# Shaping a minibinder against a Bacteroidota cytidine deaminase

Target, a cytidine deaminase from Bacteroidota (possibly one domain of it): MEINKKEIQYTTYQSIDELDINMQALIQATRQASEQAYAPYSKFKVGAAVLLSNDKIITANNQENASYPEGLCAERVALFYASSQYPKEKIRALAIAGNSNPHTTDNLITPCGGCRQVMAEYESKQQEKIKIFMTGMKGKIMMVEGIDNLLPFRFEL

Starting minibinder, 63 residues: VKYKDLITAEFVDEIFSIMARSEFTISQYAKVKELMDKIKNSDDDDEAKELFEELFEEIRKII

Here is the predicted structure of the unmutated complex.
């Protein structure tokens, strides 16, 4: 019998101002993309943005459906579109931002388990870690370098 | 009303909202932000007007 340990690492920024100008652009685009989300059922809007190796930023937001399984989260919309349009580019960074209509002041969100596995697929495909930023419409920003810090035991075939 | 006074928080949010509906590069974002900051901090309204015209030219390249 052998007991093993795995460490996760994450960085917390108190505000967007602590990021360099390029990451500020990613966060701002992510937050603004949430505003046009189609979320009539949950009222919980999410924005996402992907930074590609060609310096393009691609934004998306969640798209709900009355048949809930037919809905798609913001990060999946962004990742699928980016991969479809720029299959040869690497994904450098991904950001998500929660935009809630309630009175909550700190809406930092993390991706669901399914979306973590989607991120792991693209990380495996490109063989390069993705910087993943998680935030709300203001305030703190959390960052992990590589999906293993959110999904330490991914599904693989 | 001076050109610098047009750069409100609401104006900045609207510009980036328009950009977010398009594909853009980090350098395009940085240039647009730089122009808006220069306009807001300008002491010369004729200079601010020229920067505003440059801002709209940069946005037209994106949309």
């Amino acid at each position: 019998m052998e007991i093993n340990k795995k460490e996760i690492q994450y960085t917390t920024y108190q505000s967007i101002d602590e990021l360099d100008i390029n990451m500020q652009a990613l966060i701002q685009a992510t937050r603004q993309a949430s505003e046009q989300a189609y979320a009539p059922y949950s009222k919980f809007k999410v924005g996402a943005a992907v930074l590609l190796s060609n310096d393009k930023i691609i934004t998306a937001n969640n798209q709900e459906n009355a048949s809930y399984p037919e809905g798609l989260c913001a990060e999946r919309v962004a990742l699928f579109y980016a991969s479809s349009q720029y299959p040869k580019e690497k994904i450098r960074a991904l950001a998500i931002a929660g935009n809630s209509n309630p009175h909550t002041t700190d809406n930092l969100i993390t991706p669901c388990g399914g979306c973590r596995q989607v991120m792991a697929e693209y990380e495996s495909k490109q063989q390069e870690k993705i910087k993943i930023f998680m935030t709300g419409m203001k305030g703190k920003i959390m960052m992990v370098e590589g999906i293993d810090n959110l999904l330490p035991f991914r599904f693989e075939l | 009303v001076k050109y610098k006074d047009l750069i409100t928080a609401e104006f900045v949010d609207e510009i980036f909202s328009i950009m977010a509906r398009s594909e853009f590069t980090i350098s395009q974002y940085a240039k647009v932000k730089e122009l808006m900051d220069k306009i807001k901090n300008s002491d010369d309204d004729d200079e601010a007007k020229e920067l505003f015209e440059e801002l709209f030219e940069e946005i037209r390249k994106i949309i």

The target site has a helical face running from I21 to Q36, a strand from D55 to T59, and nearby L51, Y81 and Y86. All structures and binding outcomes here are computed predictions, with no measurements behind them.

Binder helix 2 rests F16 against target Q32 and makes a backbone hydrogen bond from A20 to target T59. In the following loop, binder E23 pairs with target K56. Binder F24 and I26 form backbone-to-backbone hydrogen bonds with target I57 and D55, respectively, and Y29 on binder helix 3 lies against target A25 and Q28. Each round mutates the running best, initially this design.

## The binder loop and its flanking helices

Round 1 models D13N, S17N and E23K, which together appear to impair binding. Binder D13 and S17, on helix 2, only graze target Q32, whereas E23 forms a salt bridge with target K56 and hydrogen bonds with target Y81 and Y86. The variant cannot be placed reliably on the target. Putting lysine opposite lysine is a plausible cause, though it is not tested alone. The starting design stays.

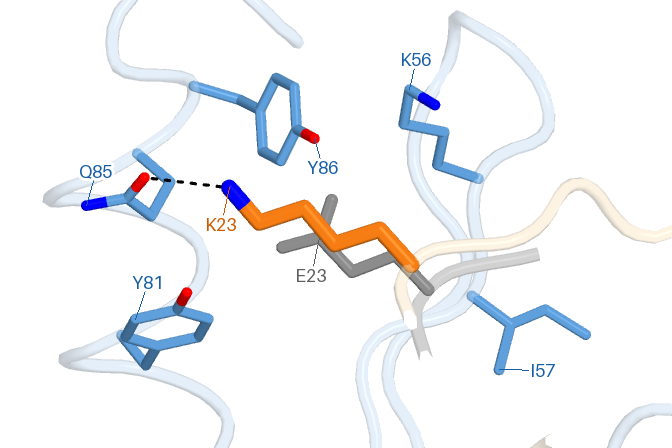
Binder E23K, with the old side chain in gray, the new one in orange, and target K56, Y81, Y86 and their neighbors in blue. Each close-up shows one of several predicted models, with close polar atoms joined by dashes; the text goes by what most predictions agree on, which may be fewer bonds.

In round 2, predicted affinity for the I26V variant goes up. At the start of binder helix 3, isoleucine touches target N22, L51 and I57. Valine gives up L51 but keeps the others and the backbone bond to target D55. Binder F16, E23 and Y29 now reach target Q28, I58 and I21, respectively, suggesting that the shorter side chain lets the binder settle closer. I26V is carried forward.

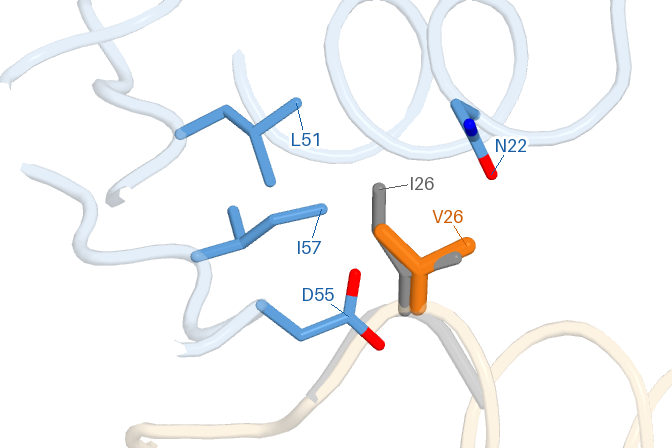
Binder I26V with target N22, L51, D55 and I57.

Round 3 combines F16Y and T25K, and their predicted effect is to improve binding. Binder Y16 covers target Q28 and Q32 as phenylalanine does, while the longer K25 extends the loop's contact from target D55 to K56. Binder D13 also gains a hydrogen bond to target Q32. A hydroxyl may suit the polar glutamines, and a positive charge the aspartate, but this round cannot separate the two. Both mutations are kept.

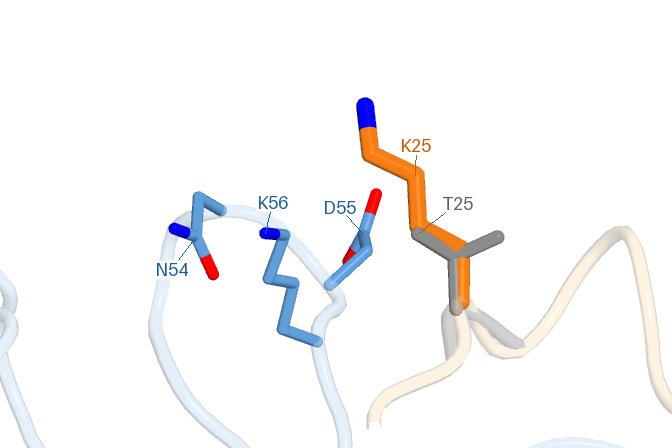
Binder T25K beside target N54, D55 and K56.

## The target's helical face and neighboring strand

After K25T and Y29F in round 4, the binder is expected to hold the target about as tightly as the running best does. Threonine keeps the contact with target D55 but loses K56. Binder F29 covers the same target patch as tyrosine: I21, Q24, A25 and Q28. The mutations could both be neutral, or they could cancel. The running best is unchanged.

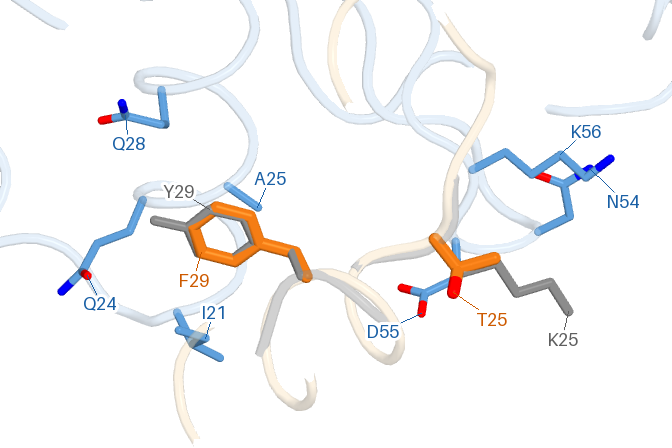
Binder Y29F and K25T with target I21, Q24, A25, Q28, D55 and K56.

For Y29F alone, in round 5, computed affinity relative to the running best rises. The ring meets the same target residues, so the contacts do not explain the gain. Removing the hydroxyl may make it easier to bury beside nonpolar target I21 and A25. Comparison with round 4 suggests that K25T offsets this benefit, and thus that lysine is useful at binder position 25. Y29F joins I26V, F16Y and T25K.

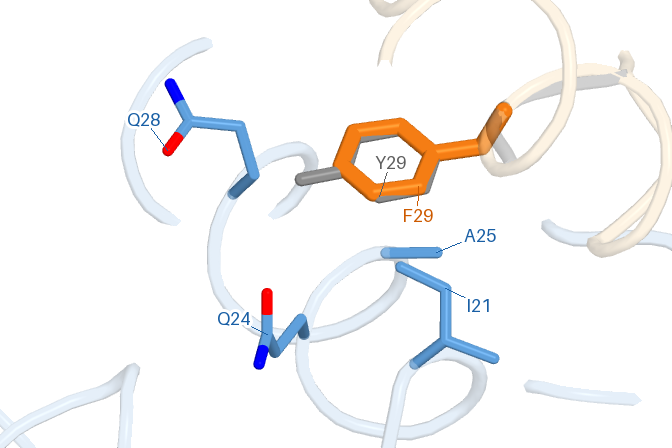
Binder Y29F against target I21, Q24, A25 and Q28.

The round 6 mutant is D13N, and its predicted classification is affinity-neutral. Aspartate and asparagine both hydrogen-bond to target Q32 from binder helix 2. With an uncharged amide as the partner, the negative charge seems dispensable. The running best retains D13.

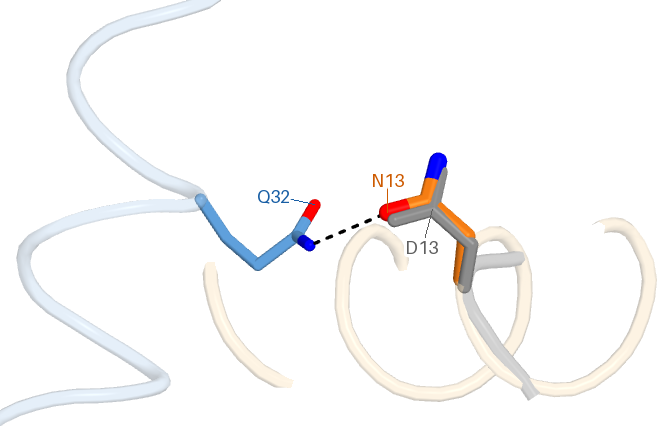
Binder D13N next to target Q32.

Round 7 models F24V, F29I and K33I, which appear to impair binding severely. Binder V24 keeps the backbone bond to target I57 but loses the ring's packing against target A29 and I57. Binder I29 retains only target A25 from its former patch. On helix 3, binder K33 skims target I21 and Q24, while I33 sits against A25 and Q28.

Elsewhere, binder V26 gains target L51, but binder A20 and E23 stop packing against target Q32 and Y86, respectively. The smaller branched side chains probably cannot cover the surface the rings do. The variant is dropped.

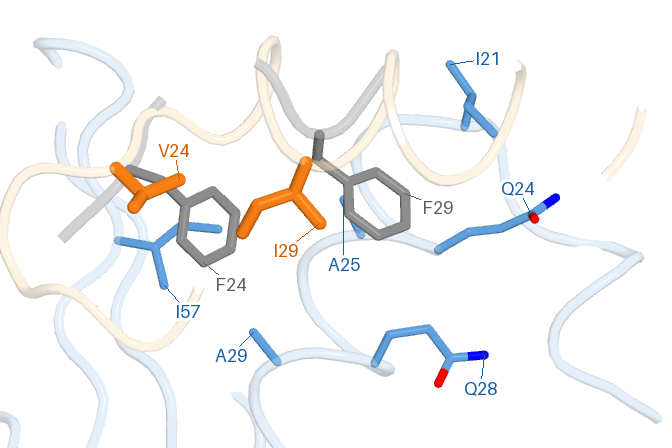
Binder F29I and F24V with target I21, Q24, A25, Q28, A29 and I57.

## Around target N22, L51 and I57

In round 8, predicted affinity for the Y16L and V26Q variant goes down sharply. In the running best, binder Y16 lies across target Q28 and Q32, and V26 fits against target N22, D55 and I57. No dependable bound arrangement emerges for the variant. Glutamine may be too long and polar beside target I57, and losing the ring may also matter. Neither mutation is kept.

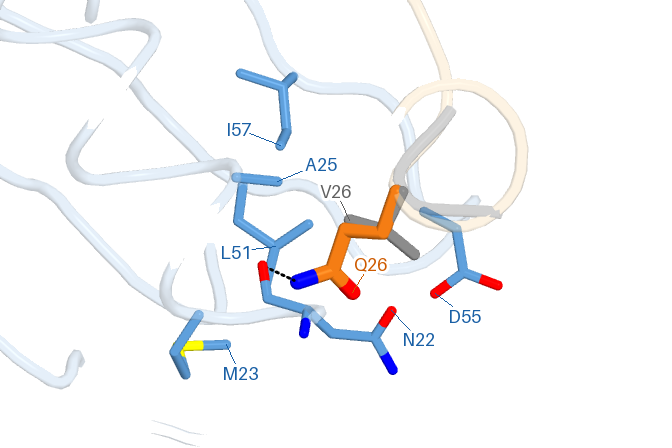
Binder V26Q near target N22, L51, D55 and I57.

Round 9 combines Y16L, V26A and E50I, and their modeled effect is to reduce binding greatly. Binder L16 still meets target Q28 and Q32. Binder A26 keeps target N22 and the backbone bond to D55, but no longer packs against target D55 or I57. Binder S27 and K33 gain hydrogen bonds to target D55 and Q24, respectively, while binder D13 loses its bond to target Q32.

Binder position 50, on helix 4, makes no lasting target contact with either side chain, so any effect there is probably indirect. These mixed changes do not identify a cause, and the running best stands.

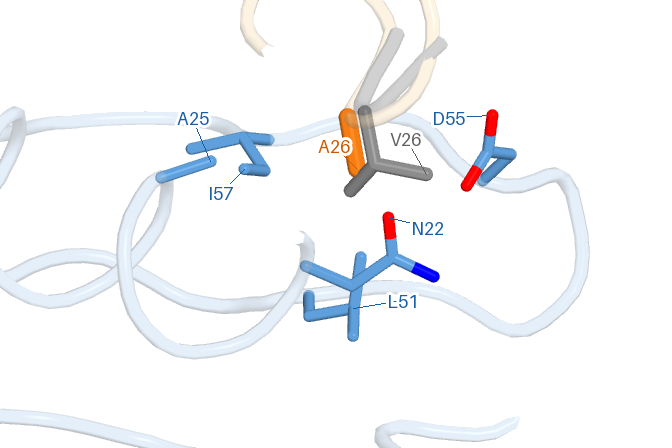
Binder V26A with target N22, A25, L51, D55 and I57.

After D13N, K25L and V26L in round 10, the binder is predicted to hold on far more loosely, and its position on the target becomes uncertain. D13N is neutral alone, which points toward the other mutations. K25L removes a positive charge beside target D55, and V26L adds bulk near target N22 and I57, where trimming helps in round 2. All are discarded.

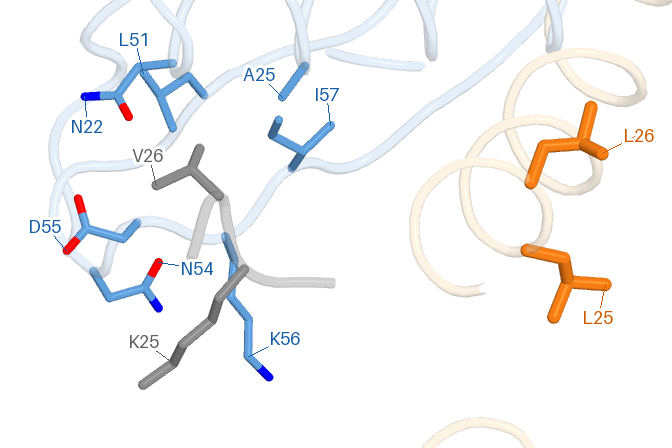
Binder V26L and K25L, laid onto the earlier design's pose, with target N22, L51, D55, K56 and I57.

## Packing between the target helix and strand

For A20Y, F24Y and A30F in round 11, computed affinity falls steeply. Binder A20 sits against target Q32 and bonds to T59, binder F24 rests on target A29 and I57, and binder A30 just brushes target I21. Every replacement is larger, and the variant has no convincing docked position. Crowding is a reasonable inference, but it cannot be assigned to one site. The running best stays.

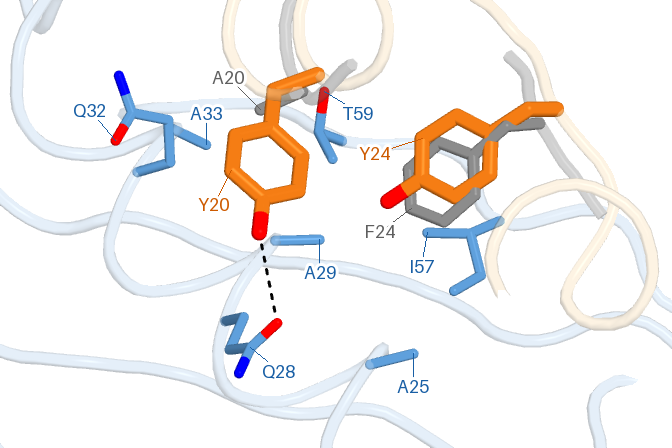
Binder F24Y and A20Y with target A29, Q32, A33, I57 and T59.

The round 12 mutant, A30M, is predicted to be affinity-reducing. From binder helix 3, methionine packs against target I21, which alanine hardly reaches. The added contact does not explain the loss, although restraining a long, flexible side chain might cost more than it returns. Alanine is retained.

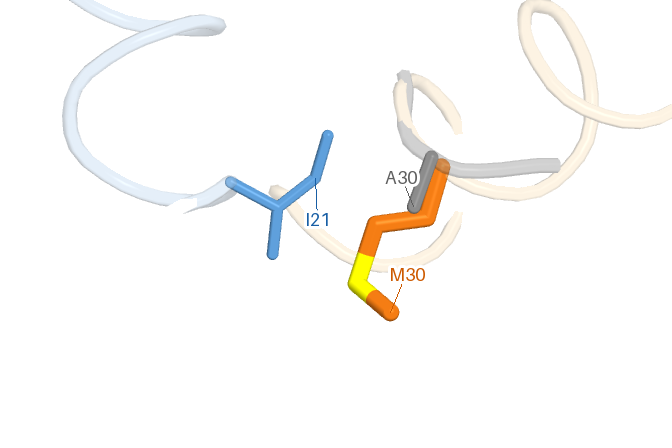
Binder A30M beside target I21.

Round 13 models D13K, Y16K and K33L, and they appear to weaken binding greatly. Binder D13 and Y16 supply a hydrogen bond and a flat ring at target Q32, with the ring also covering Q28. Binder K33 is peripheral, near target I21 and Q24. The variant's contacts cannot be read reliably. Lysines a helical turn apart may repel each other and replace the ring poorly. Nothing is carried forward.

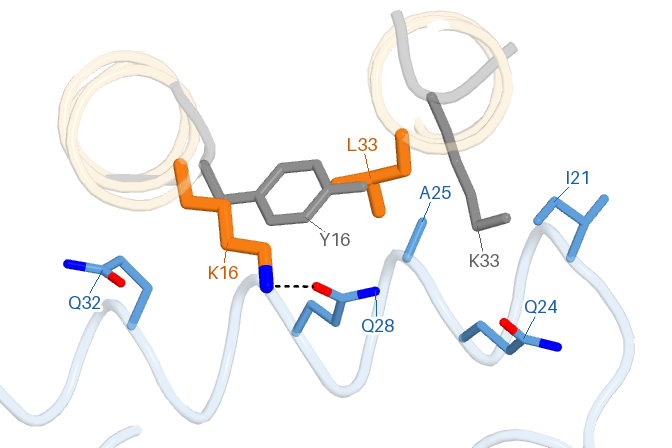
Binder Y16K and K33L with target I21, Q24, A25, Q28 and Q32.

In round 14, predicted affinity for the Y16L and V26Y variant drops a long way, and the complex is poorly defined. Tyrosine may not fit where binder V26 meets target N22, D55 and I57. However, Y16L again removes the ring from target Q28 and Q32, as in rounds 8 and 9, so it could contribute to all these losses. The variant is set aside.

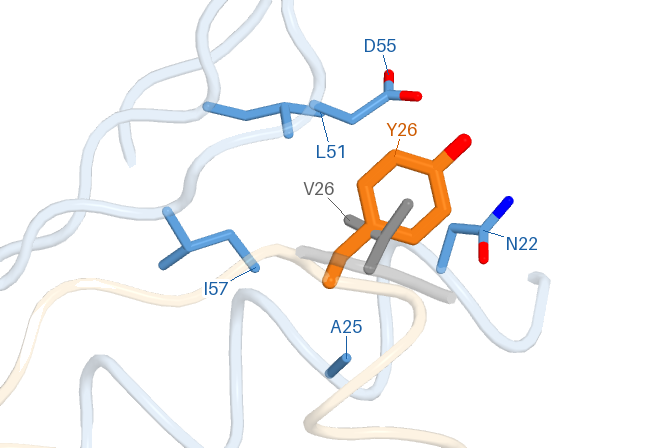
Binder V26Y near target N22, A25, L51, D55 and I57.

## The binder loop at target A29 and I57

Round 15 combines D13P and F24W, whose expected effect is to reduce binding substantially. No trustworthy placement is found. Proline cannot reproduce the side-chain hydrogen bond to target Q32 and may distort binder helix 2. Tryptophan may overfill the space at target A29 and I57. Either could account for the result, and neither is kept.

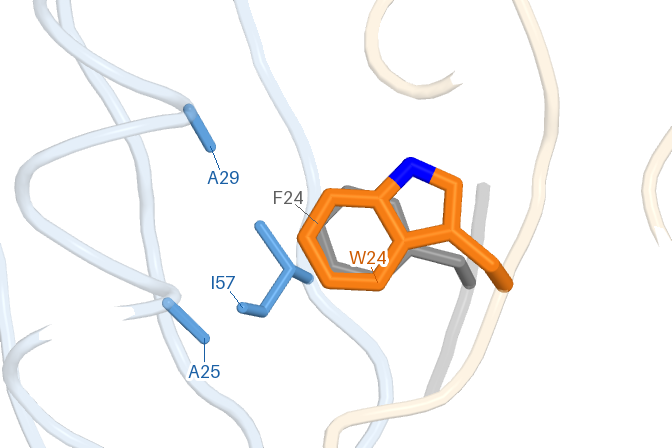
Binder F24W with target A25, A29 and I57.

After F24Y, F29I and K33G in round 16, the modeled binder holds the target much more loosely, with no clear binding orientation. The mutations add a hydroxyl near target A29 and I57, remove the ring covering target I21, Q24, A25 and Q28, and put glycine into binder helix 3. Poorer packing and a less stable helix are both plausible. The running best is unchanged.

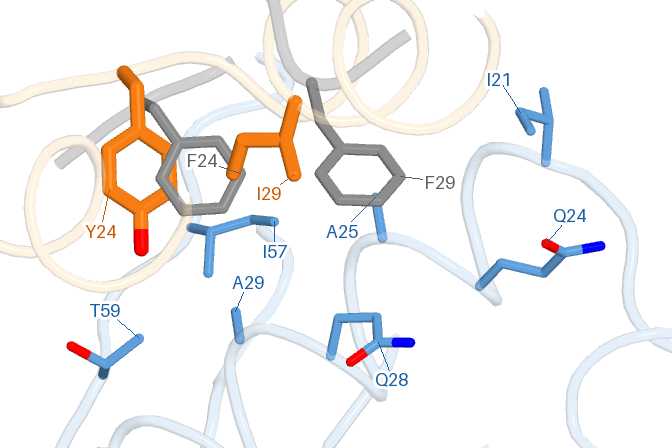
Binder F24Y and F29I with target I21, Q24, A25, Q28, A29 and I57.

For F24Y alone, in round 17, predicted affinity relative to the running best falls. Binder Y24 preserves the packing and backbone bond at target I57 but loses target A29. This nonpolar spot seems to accommodate a hydroxyl poorly. A close fit to phenylalanine would also agree with the valine and tryptophan variants, although those carry other mutations. Binder F24 stays.

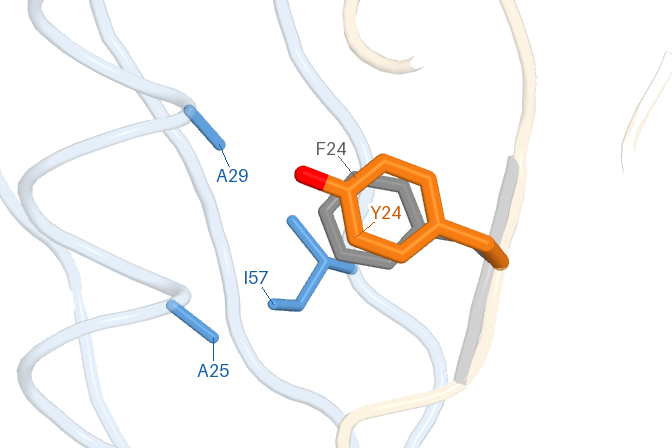
Binder F24Y against target A25, A29 and I57.

## Around target D55, Q28 and Q32

The round 18 mutant carries V1Q, S22N and V26A, and its predicted classification is affinity-enhancing. Binder position 1 has no persistent target contact before or after, and binder loop position 22 only grazes target I57 in either form. Binder A26 gives up packing against target D55 and I57, keeping target N22 and the backbone bond to D55. Binder S27 gains backbone and side-chain hydrogen bonds to target D55.

Those S27 bonds also accompany V26A in round 9, so alanine may let helix 3 approach the strand. That round's loss now seems more likely to involve Y16L or E50I, though V26A is never isolated. V1Q, S22N and V26A are all carried forward.

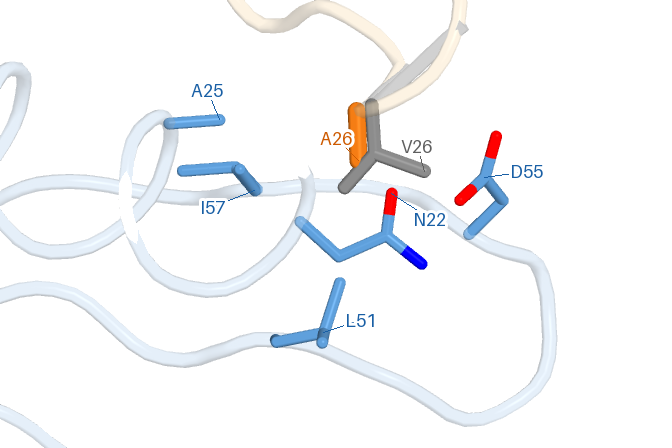
Binder V26A beside target N22, A25, L51, D55 and I57.

Round 19 models Y16S, which appears to impair binding. Binder S16 still touches target Q28 and Q32 and adds a hydrogen bond to Q28. That bond probably does not make up for the broad surface a ring offers the glutamines. Binder Y16 is retained.

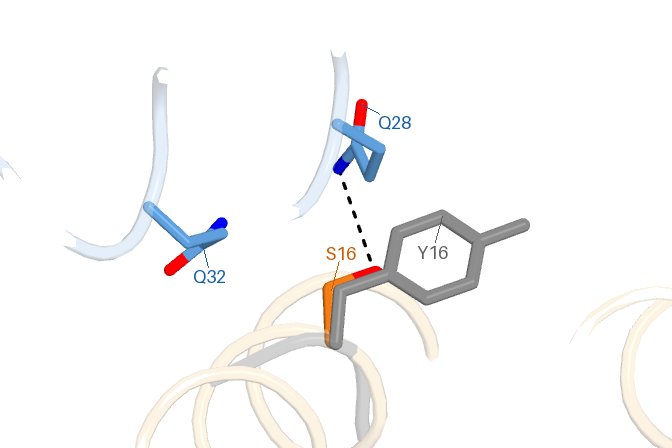
Binder Y16S with target Q28 and Q32.

## The whole interface

The overall best is the round 18 design, predicted to bind far better than the start and with a confidently modeled interface. Its net mutations are V1Q, F16Y, S22N, T25K, I26A and Y29F.

Final sequence: QKYKDLITAEFVDEIYSIMARNEFKASQFAKVKELMDKIKNSDDDDEAKELFEELFEEIRKII

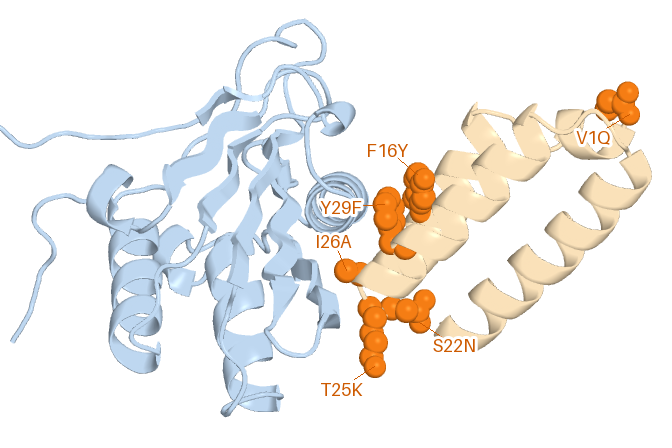
The final complex, with the target in pale blue, the binder in pale orange and the side chains that differ from the start as orange spheres.

Along the target strand, the predictions favor backbone hydrogen bonds from binder positions 20, 24 and 26 to target T59, I57 and D55, respectively. Around these, the best design keeps acidic E23 facing target K56 and Y86, with K25 and hydrogen-bonding S27 at target D55. Binder position 26 appears to suit a small nonpolar side chain: valine outperforms isoleucine, and the best design has alanine.

Along the target helix, the predictions favor aromatic rings. Phenylalanine is preferred to tyrosine at binder position 24, against target A29 and I57, and at binder position 29, across target I21, Q24, A25 and Q28. Tyrosine suits binder position 16, over target Q28 and Q32, while either aspartate or asparagine at binder position 13 supplies the hydrogen bond to Q32.

The predictions argue against replacing those rings with smaller side chains or lengthening binder A30 to methionine, even when a new contact appears. On weaker evidence from combined mutations, they also discourage reversing the charge at binder position 23, adding bulk at 20, 24 or 26, and putting proline or glycine into the binder's interface helices.